Biochemist: How does an antibody grip a mostly helical surface where acids and arginines lie among hydrophobic side chains? That is the problem this bacterial alkylhydroperoxidase poses.

Target: MTDISRLHDELVDRVLGSGGTAPLPMRRAAYEATGLDEPLQSLVDKVARHADLVSDGDFDAARAQGLSEDQIFEIVVCAAIGQADREYTGALAALAAATGETGGSR

Starting Fv: VH: EVQLVESGGGLVQPGGSLKLSCAASGFSITIANIHWVRQASGKGLEWVGRIQPMRHIYATAYAASMRGRLTISRDDSKNTAFLQMNSLKSDDTAMYYCVIRILIDDLQWGQGTLVTVSS VL: DIVMTQSPLSLSVTPGEPASISCRSSQSLVYSNGKTYLEWYLQKPGQSPQPLIYLASKRFSGVPDRFSGSGSGTDFTLKIIRVEAEDAGTYYCMQDIDDVSTFGQGTRLEIK

Co-folded model of the target and the binder:
């Protein structure tokens, strides 16, 4: 558990740290799934919640913004990891509610 | 502009309570670990505790000497962290700093807020 | 809690000369990922502490390359190859390997 938490932090450091090619504020906004200008906000929303709707048009729009393939890849990865973190947190909250943390009454 | 400002310090009597705030502007605290560190006049730095971000379910940890008297909390929507101190003693008199670690290589200290516990 | 012990507690150095500050931990600071969670900070007179080194040997952004950190699992050193007047202050090591962090007692560096 402590080992898993440290590995999680290392992943976040890697995707949101200074070593990426996409701008740091952009990668962090993608992770949070908010605060991006269109068309990137729509791409990130799809990656996070509607991945089956991602199309070549979404990537064409991102390239038209002047982003390289590496930068777009980084944005997509940040968005995916951010959504996974939110889903994990949501699952833990639902488990706590279902197990009656308020004293065994529902 | 990037800023980190503590507030809420002041004079309080022994046995009293005080709530410190740490407000960030120019950057988001949502992924950050947030620490509190104190320093009594003429003394060294003493780690007080920390609160983890949402991805770690806001887990807290405290120095052994502080457990039971302190609560660290955060409100990411207000970009602010808090230190609630109860049952204050004269040896809690110190400058209190918040320290925000966004990432392993990205860390910032506030300027501190002074807490004085005296009759 | 992990005890961090610094030596010397005070050091006086001529400008342009090297300085070396030691830090020893009561337990290894090497985590299972192979990384060493040891940090160095500088507090100049009347200021908040500022970060210098993380992961035992990596400089924070903006830290001059005259500062270097090194060390094994329990023994760590901060070196300044040519001390400048602006380097005066108190240096702290800190461990961040466990849920509870701890500081060394500090080393005061004075410039002659």
């Amino acid at each position: 558990m402590t080992d898993i938490s440290r590995l999680h932090d290392e992943l976040v450091d890697r995707v949101l740290g200074s070593g990426g090619t996409a701008p740091l504020p952009m990668r962090r906004a993608a992770y949070e799934a908010t605060g991006l200008d269109e068309p990137l906000q729509s791409l990130v929303d799809k990656v996070a919640r509607h991945a089956d709707l991602v199309s070549d048009g979404d990537f064409d729009a991102a390239r038209a913004q002047g982003l390289s393939e590496d930068q777009i890849f980084e944005i997509v990865v940040c968005a995916a990891i951010g959504q996974a973190d939110r889903e994990y947190t949501g699952a833990l909250a639902a488990l706590a509610a279902a197990t009656g943390e308020t004293g065994g009454s529902r | 502009e990037v800023q980190l400002v503590e507030s809420g310090g002041g004079l309080v009597q022994p046995g009293g309570s005080l709530k410190l705030s740490c407000a960030a502007s120019g950057f988001s605290i949502t992924i950050a670990n947030i620490h509190w560190v104190r320093q009594a006049s003429g003394k060294g730095l003493e780690w007080v505790g920390r609160i983890q971000p949402m991805r770690h379910i806001y887990a807290t940890a405290y120095a052994a000497s502080m457990r039971g008297r302190l609560t660290i909390s955060r409100d990411d929507s207000k970009n602010t962290a808090f230190l609630q101190m109860n049952s204050l003693k004269s040896d809690d008199t110190a400058m209190y700093y918040c320290v925000i670690r966004i990432l392993i290589d990205d860390l910032q200290w506030g300027q501190g807020t002074l807490v004085t516990v005296s009759s | 809690d992990i005890v961090m012990t610094q030596s010397p507690l005070s050091l006086s150095v001529t400008p342009g000369e090297p300085a070396s500050i030691s830090c020893r931990s009561s337990q290894s600071l090497v985590y299972s990922n192979g990384k060493t969670y040891l940090e160095w900070y500088l507090q100049k007179p009347g200021q908040s502490p500022q970060p210098l080194i993380y992961l035992a040997s990596k400089r924070f952004s903006g830290v001059p390359d005259r500062f270097s950190g090194s060390g094994s699992g329990t023994d760590f050193t901060l070196k300044i190859i040519r001390v400048e007047a602006e380097d005066a202050g108190t240096y702290y090591c800190m461990q961040d390997i466990d849920d509870v962090s701890t500081f060394g007692q500090g080393t005061r560096l004075e410039i002659k």

Structural biologist: Every structure and every effect on binding here is computed, not measured. Numbering is sequential along each chain; H: and L: mark the antibody's heavy and light chains, and unprefixed residues are the target's. Each mutant is compared with the template, the best design so far.

Biochemist: H:Ile57 rests against Thr89 and Leu92. Does H:I57V weaken binding?

Structural biologist: No, predicted binding is about the same, so the template stays. Valine only grazes Leu92, suggesting that the lost packing matters little.

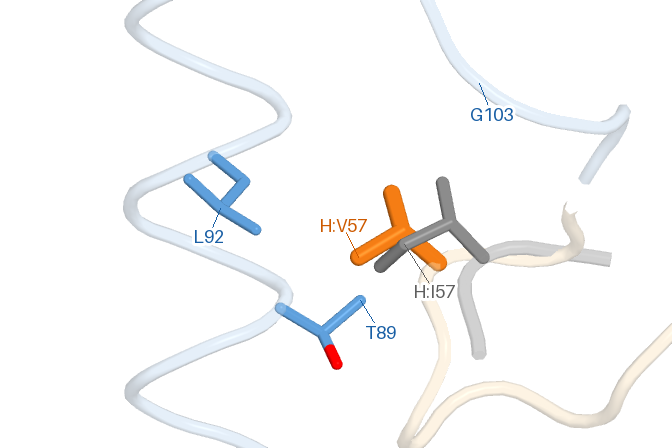
H:I57V near Thr89 and Leu92, with the old side chain gray, the new one orange and target residues blue. The close-ups each come from a single predicted structure, whose polar contacts are dashed; the text counts only contacts that most of the models share.

Biochemist: L:Tyr31 hydrogen-bonds to Thr2 and Asp3 and packs against Asp3 and Arg6. Is L:Y31F better or worse?

Structural biologist: Neither, by prediction, and it is not kept. Phenylalanine retains the packing without the hydrogen bonds, so the hydroxyl seems dispensable.

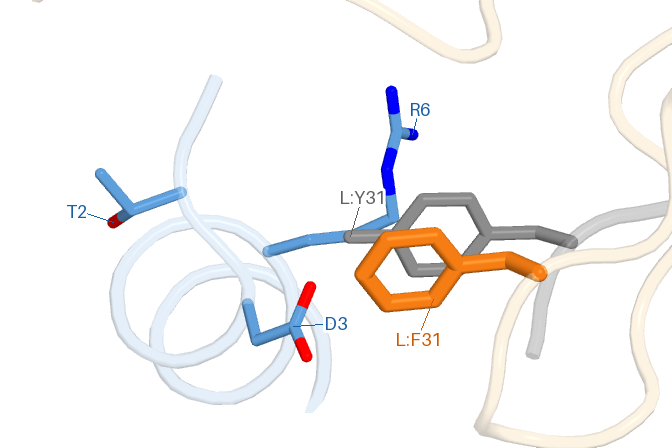
L:Y31F with Thr2, Asp3 and Arg6.

Biochemist: H:Met54 touches Arg86 and Thr89, while H:Arg55 lies against His8, Val12 and Asp85 and salt-bridges Asp9. How does H:M54T with H:R55Y fare?

Structural biologist: Far worse in the model, with no reliable binding geometry. Losing the salt bridge and methionine's reach could both contribute.

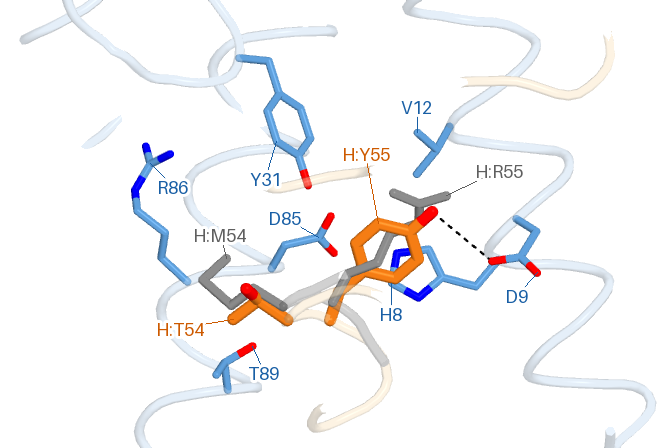
H:M54T and H:R55Y with Asp9, Asp85, Arg86 and Thr89.

Biochemist: L:Ser32 hydrogen-bonds to Asp3, and L:Lys35 pairs with Glu10. Do L:S32D and L:K35D weaken binding?

Structural biologist: Yes, it is predicted to be weaker. L:Asp32 finds no stable partner, and L:Asp35 sits near Glu10, probably turning attraction into repulsion.

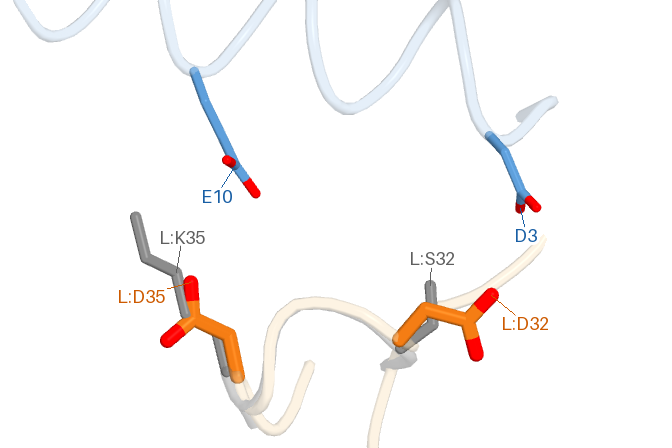
L:S32D and L:K35D with Asp3 and Glu10.

Biochemist: H:R55F, L:S32A and L:Y37S replace the Asp9 salt bridge partner, the Asp3 hydrogen-bonding serine and a ring lying against Arg6. Better or worse?

Structural biologist: Worse, as modelled. Phenylalanine touches His8, Asp85 and Tyr88 but cannot pair with Asp9, and both light-chain positions disengage. The pose shifts and other heavy-chain packing is lost, so the cost may be shared.

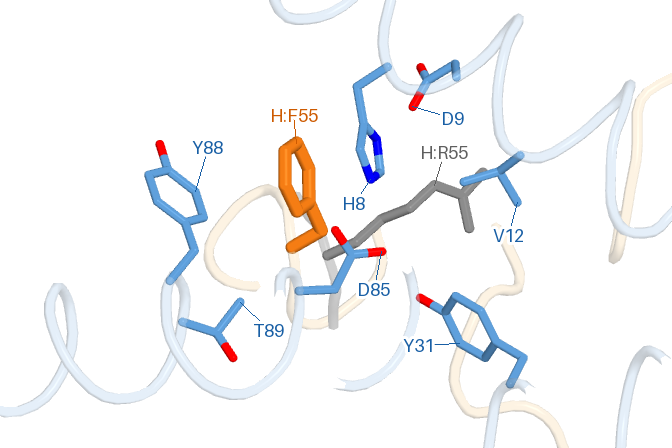
H:R55F with His8, Asp9, Asp85 and Tyr88.

Biochemist: How do H:R55L and L:Y37F fare, at those same contacts with Asp9 and Arg6?

Structural biologist: Far worse, and the prediction settles on no convincing pose. All three mutants lacking H:Arg55 lose ground, suggesting that its charge matters, although none changes it alone.

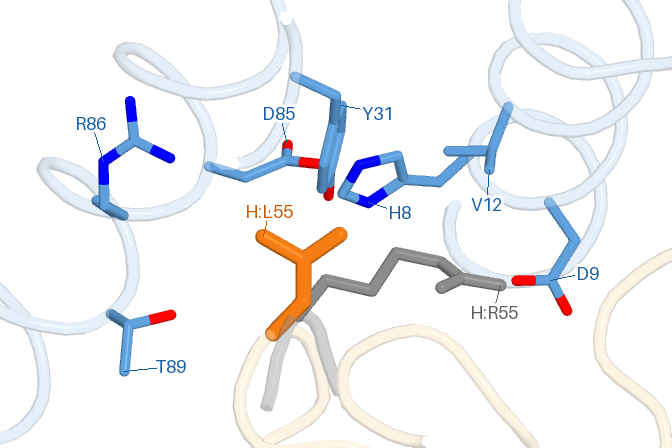
H:R55L laid onto the template's pose, with His8, Asp9, Val12 and Asp85.

Biochemist: H:Ser28 just brushes Glu32. Does H:S28T weaken binding?

Structural biologist: No, computed binding is comparable, and the template stands. Threonine makes no lasting contact, but there was little to lose.

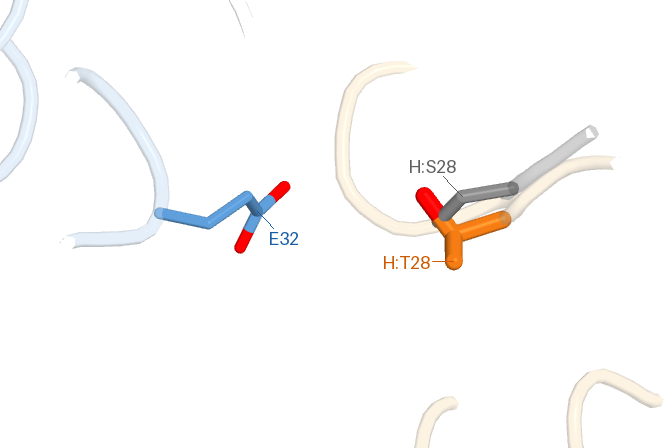
H:S28T near Glu32.

Biochemist: H:His56 touches Ser5 and His8 and hydrogen-bonds to Asp9, H:Asp106 pairs with Arg28, and L:Tyr37 meets Arg6. Are H:H56Q, H:D106R and L:Y37L together better or worse?

Structural biologist: Much worse by prediction, with no dependable pose. Arginine facing Arg28 is a plausible cause, but two rings disappear as well.

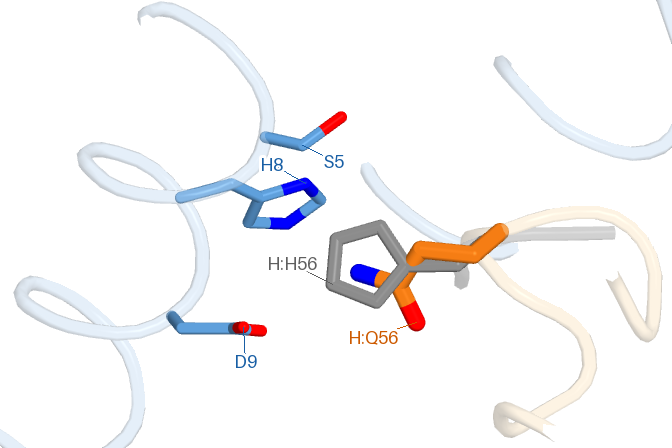
H:H56Q laid onto the template's pose, with Ser5, His8 and Asp9.

Biochemist: H:Ile31 contacts Leu16 and the target's Tyr31, and H:Leu103 covers Val12, Asp13 and Leu16. How does H:I31L with H:L103G fare?

Structural biologist: Far worse in the calculation, which cannot place the antibody with confidence. Glycine presumably uncovers the hydrophobic patch, while leucine's different branching may also fit poorly.

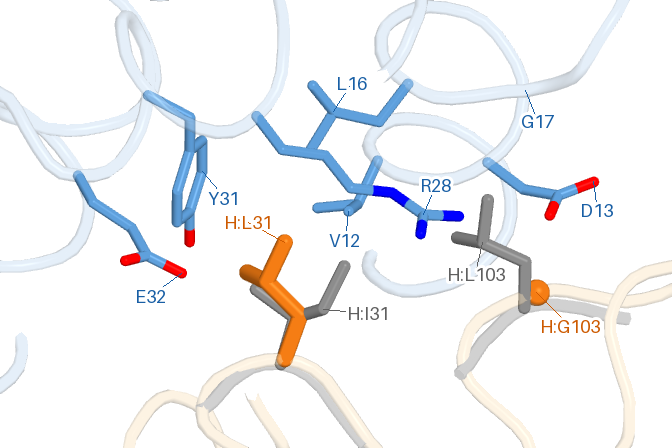
H:I31L and H:L103G with Val12, Asp13, Leu16 and Tyr31.

Biochemist: H:Ile104 meets Asp13 through packing and a backbone hydrogen bond, and L:Lys35 pairs with Glu10. Do H:I104L and L:K35G weaken binding?

Structural biologist: Yes, predicted binding is weaker, and the pose is uncertain. Leucine can still form backbone bonds, so I suspect the missing lysine, though neither change is isolated.

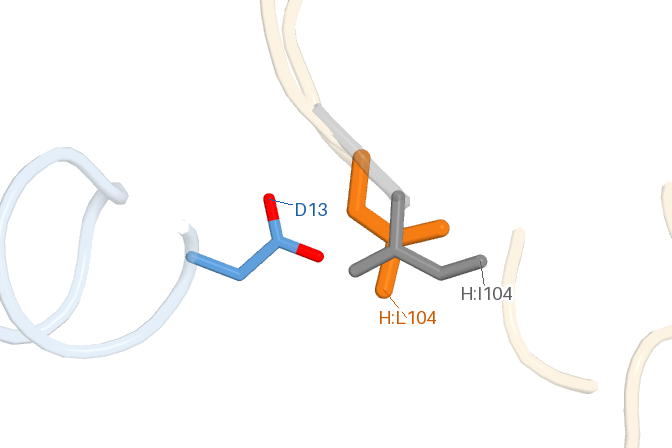
H:I104L beside Asp13.

Biochemist: H:Ile102 grazes Arg28, which H:Asp106 salt-bridges. Is H:I102P with H:D106E better or worse?

Structural biologist: Better, as predicted, and this becomes the template. Both contacts persist, and H:Ser28 gains a hydrogen bond to Glu32. Proline may stiffen the loop, or glutamate may reach Arg28 more comfortably; the contacts don't distinguish these.

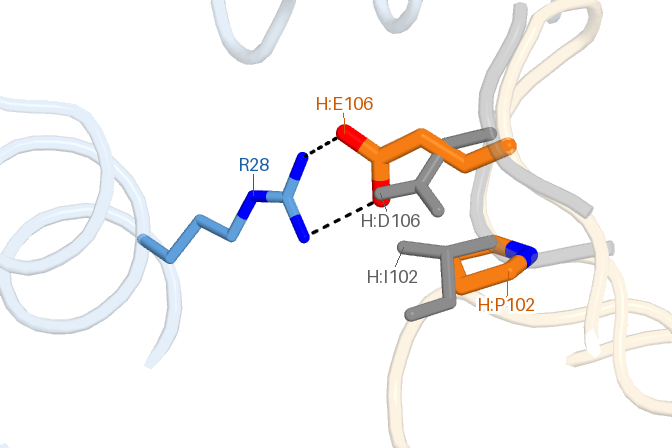
H:I102P and H:D106E with Arg28.

Biochemist: H:Asn33 has no consistent contact with the target. How does H:N33Y fare?

Structural biologist: Better in the model, and it is carried forward. Tyrosine packs against Met1 and Asp9 and hydrogen-bonds to Asp9, apparently spanning a gap that asparagine cannot.

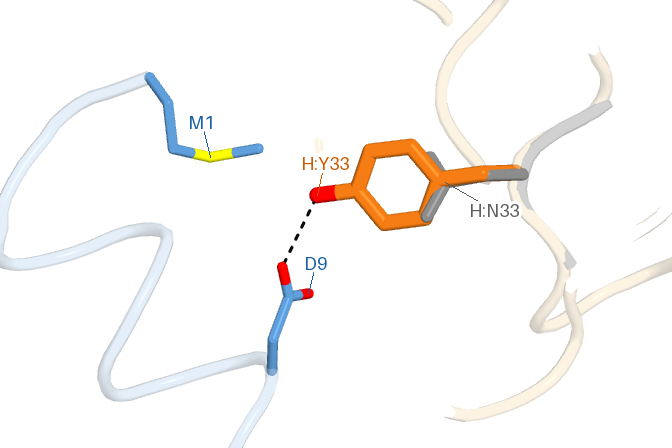
H:N33Y with Met1 and Asp9.

Biochemist: H:Ile57 now touches Tyr88 as well as Thr89 and Leu92. Does H:I57D weaken binding?

Structural biologist: No, expected binding is similar, and the template stays. Aspartate retains only the Leu92 contact, so this position appears tolerant even of charge.

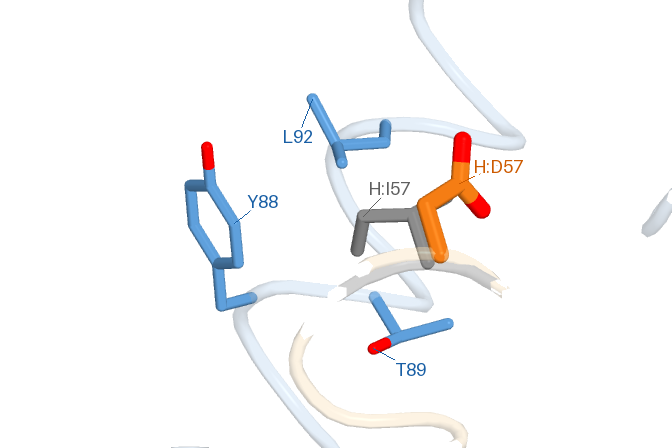
H:I57D with Tyr88, Thr89 and Leu92.

Biochemist: H:L103P and L:S32G alter the leucine over Val12, Asp13 and Leu16 and the serine bonded to Asp3. Better or worse?

Structural biologist: Worse, by prediction. Proline touches Asp13, Gly17 and Arg28, leaving both hydrophobic partners, and glycine loses Asp3. Either loss could explain it.

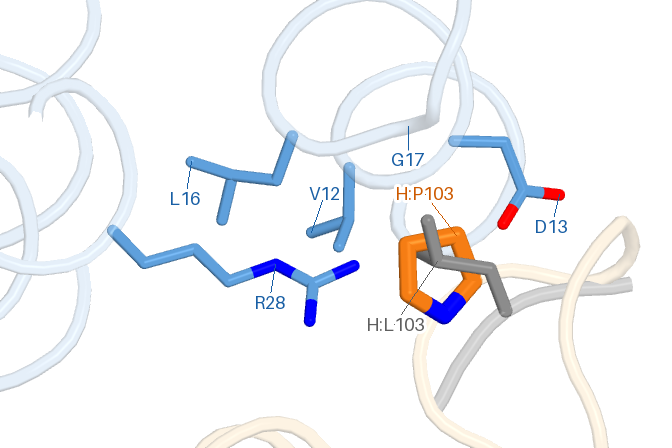
H:L103P with Val12, Asp13, Leu16, Gly17 and Arg28.

Biochemist: H:Tyr33 engages Met1 and Asp9, H:Ile104 bonds to Asp13, and H:Asp105 now only skims Ser18. How do H:Y33L, H:I104P and H:D105E fare together?

Structural biologist: They are computed to fare worse. Leucine loses tyrosine's contacts, proline has no backbone NH to offer Asp13, and glutamate brings a like charge near that acid. Contacts with Glu32 and Leu16 also lapse, and a new hydrogen bond from L:Tyr37 to Arg6 evidently cannot compensate.

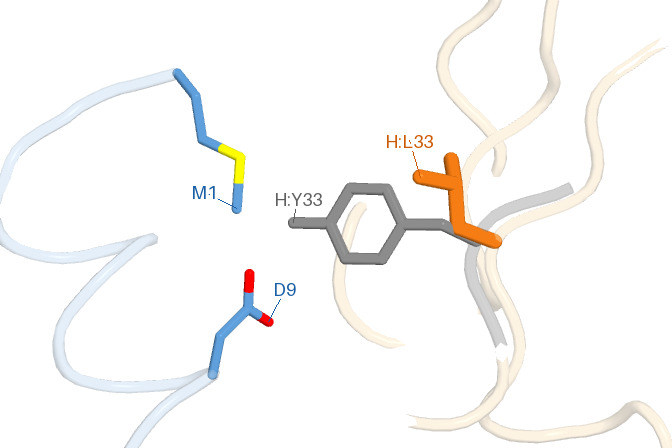
H:Y33L with Met1 and Asp9.

Biochemist: H:Y33N, H:I57V and H:E106D change the residues meeting Met1 and Asp9, the patch around Leu92, and Arg28, respectively. Is binding weaker?

Structural biologist: Yes, much weaker in the prediction. Asparagine disengages, valine grazes Leu92, and aspartate keeps the salt bridge. Since valine alone is neutral in the starting design, the two reversions are likelier causes, especially the loss of tyrosine.

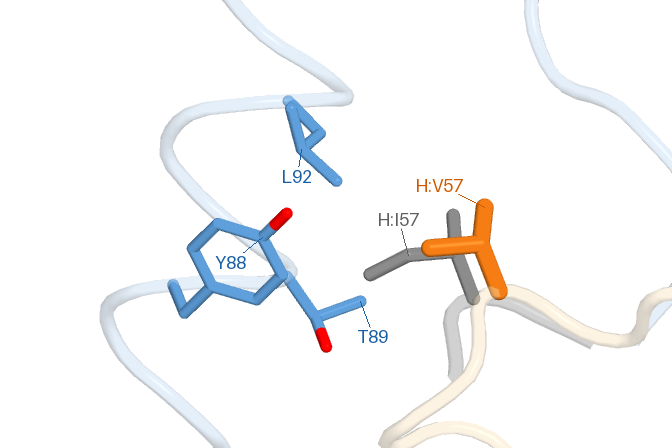
H:I57V with Tyr88, Thr89 and Leu92.

Biochemist: H:Ser28 hydrogen-bonds to Glu32, H:Ile57 meets Tyr88, Thr89 and Leu92, and L:Tyr31 contacts Thr2, Asp3 and Arg6. Are H:S28K, H:I57V and L:Y31H together better or worse?

Structural biologist: Better, as modelled, and all three are kept. Lysine packs against Glu32, where its charge may help, and valine holds Thr89 and Leu92. Histidine touches Asp3, and both it and L:Asp98 hydrogen-bond to the Met1 backbone. No single change can take the credit.

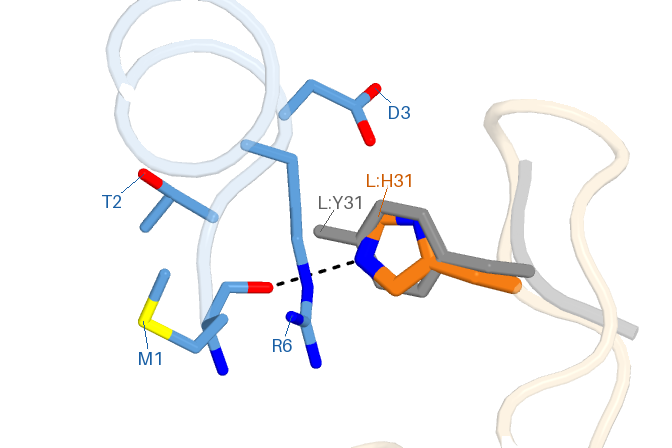
L:Y31H with Met1, Thr2, Asp3 and Arg6.

Biochemist: Which design is best overall?

Structural biologist: That one, carrying H:S28K, H:N33Y, H:I57V, H:I102P, H:D106E and L:Y31H. It is predicted to bind far better than the start, with a confidently modelled interface.

Final Fv: VH: EVQLVESGGGLVQPGGSLKLSCAASGFKITIAYIHWVRQASGKGLEWVGRIQPMRHVYATAYAASMRGRLTISRDDSKNTAFLQMNSLKSDDTAMYYCVIRPLIDELQWGQGTLVTVSS VL: DIVMTQSPLSLSVTPGEPASISCRSSQSLVHSNGKTYLEWYLQKPGQSPQPLIYLASKRFSGVPDRFSGSGSGTDFTLKIIRVEAEDAGTYYCMQDIDDVSTFGQGTRLEIK

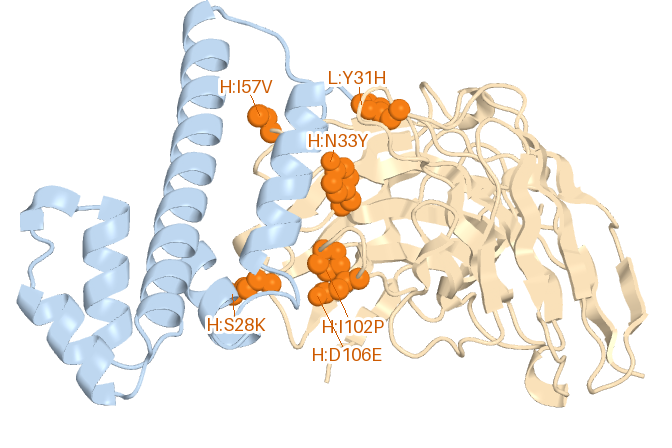
The final complex, with the target pale blue, the binder pale orange and side chains that differ from the start as orange spheres.

Biochemist: What does this target want from a binder?

Structural biologist: The predictions favor surrounding Asp9 with H:Arg55, H:His56 and H:Tyr33, the tyrosine being the only gain traced to a single change. They favor hydrophobic bulk at H:Ile31 and H:Leu103 over Leu16, H:Met54 against Thr89, and a backbone NH at H:Ile104 for Asp13. Charges should be complementary, with L:Lys35 facing Glu10 and H:Glu106, in a loop carrying H:Pro102, facing Arg28. L:Ser32 supplies a hydrogen bond to Asp3 and L:Tyr37 a ring against Arg6, while heavy-chain positions 28 and 57 and light-chain position 31 allow some variation.

Mostly on the evidence of combined changes, the predictions argue against acids near Glu10 or Asp13, a positive charge facing Arg28, replacing H:Arg55 with an uncharged residue, and shrinking H:Tyr33 or H:Leu103.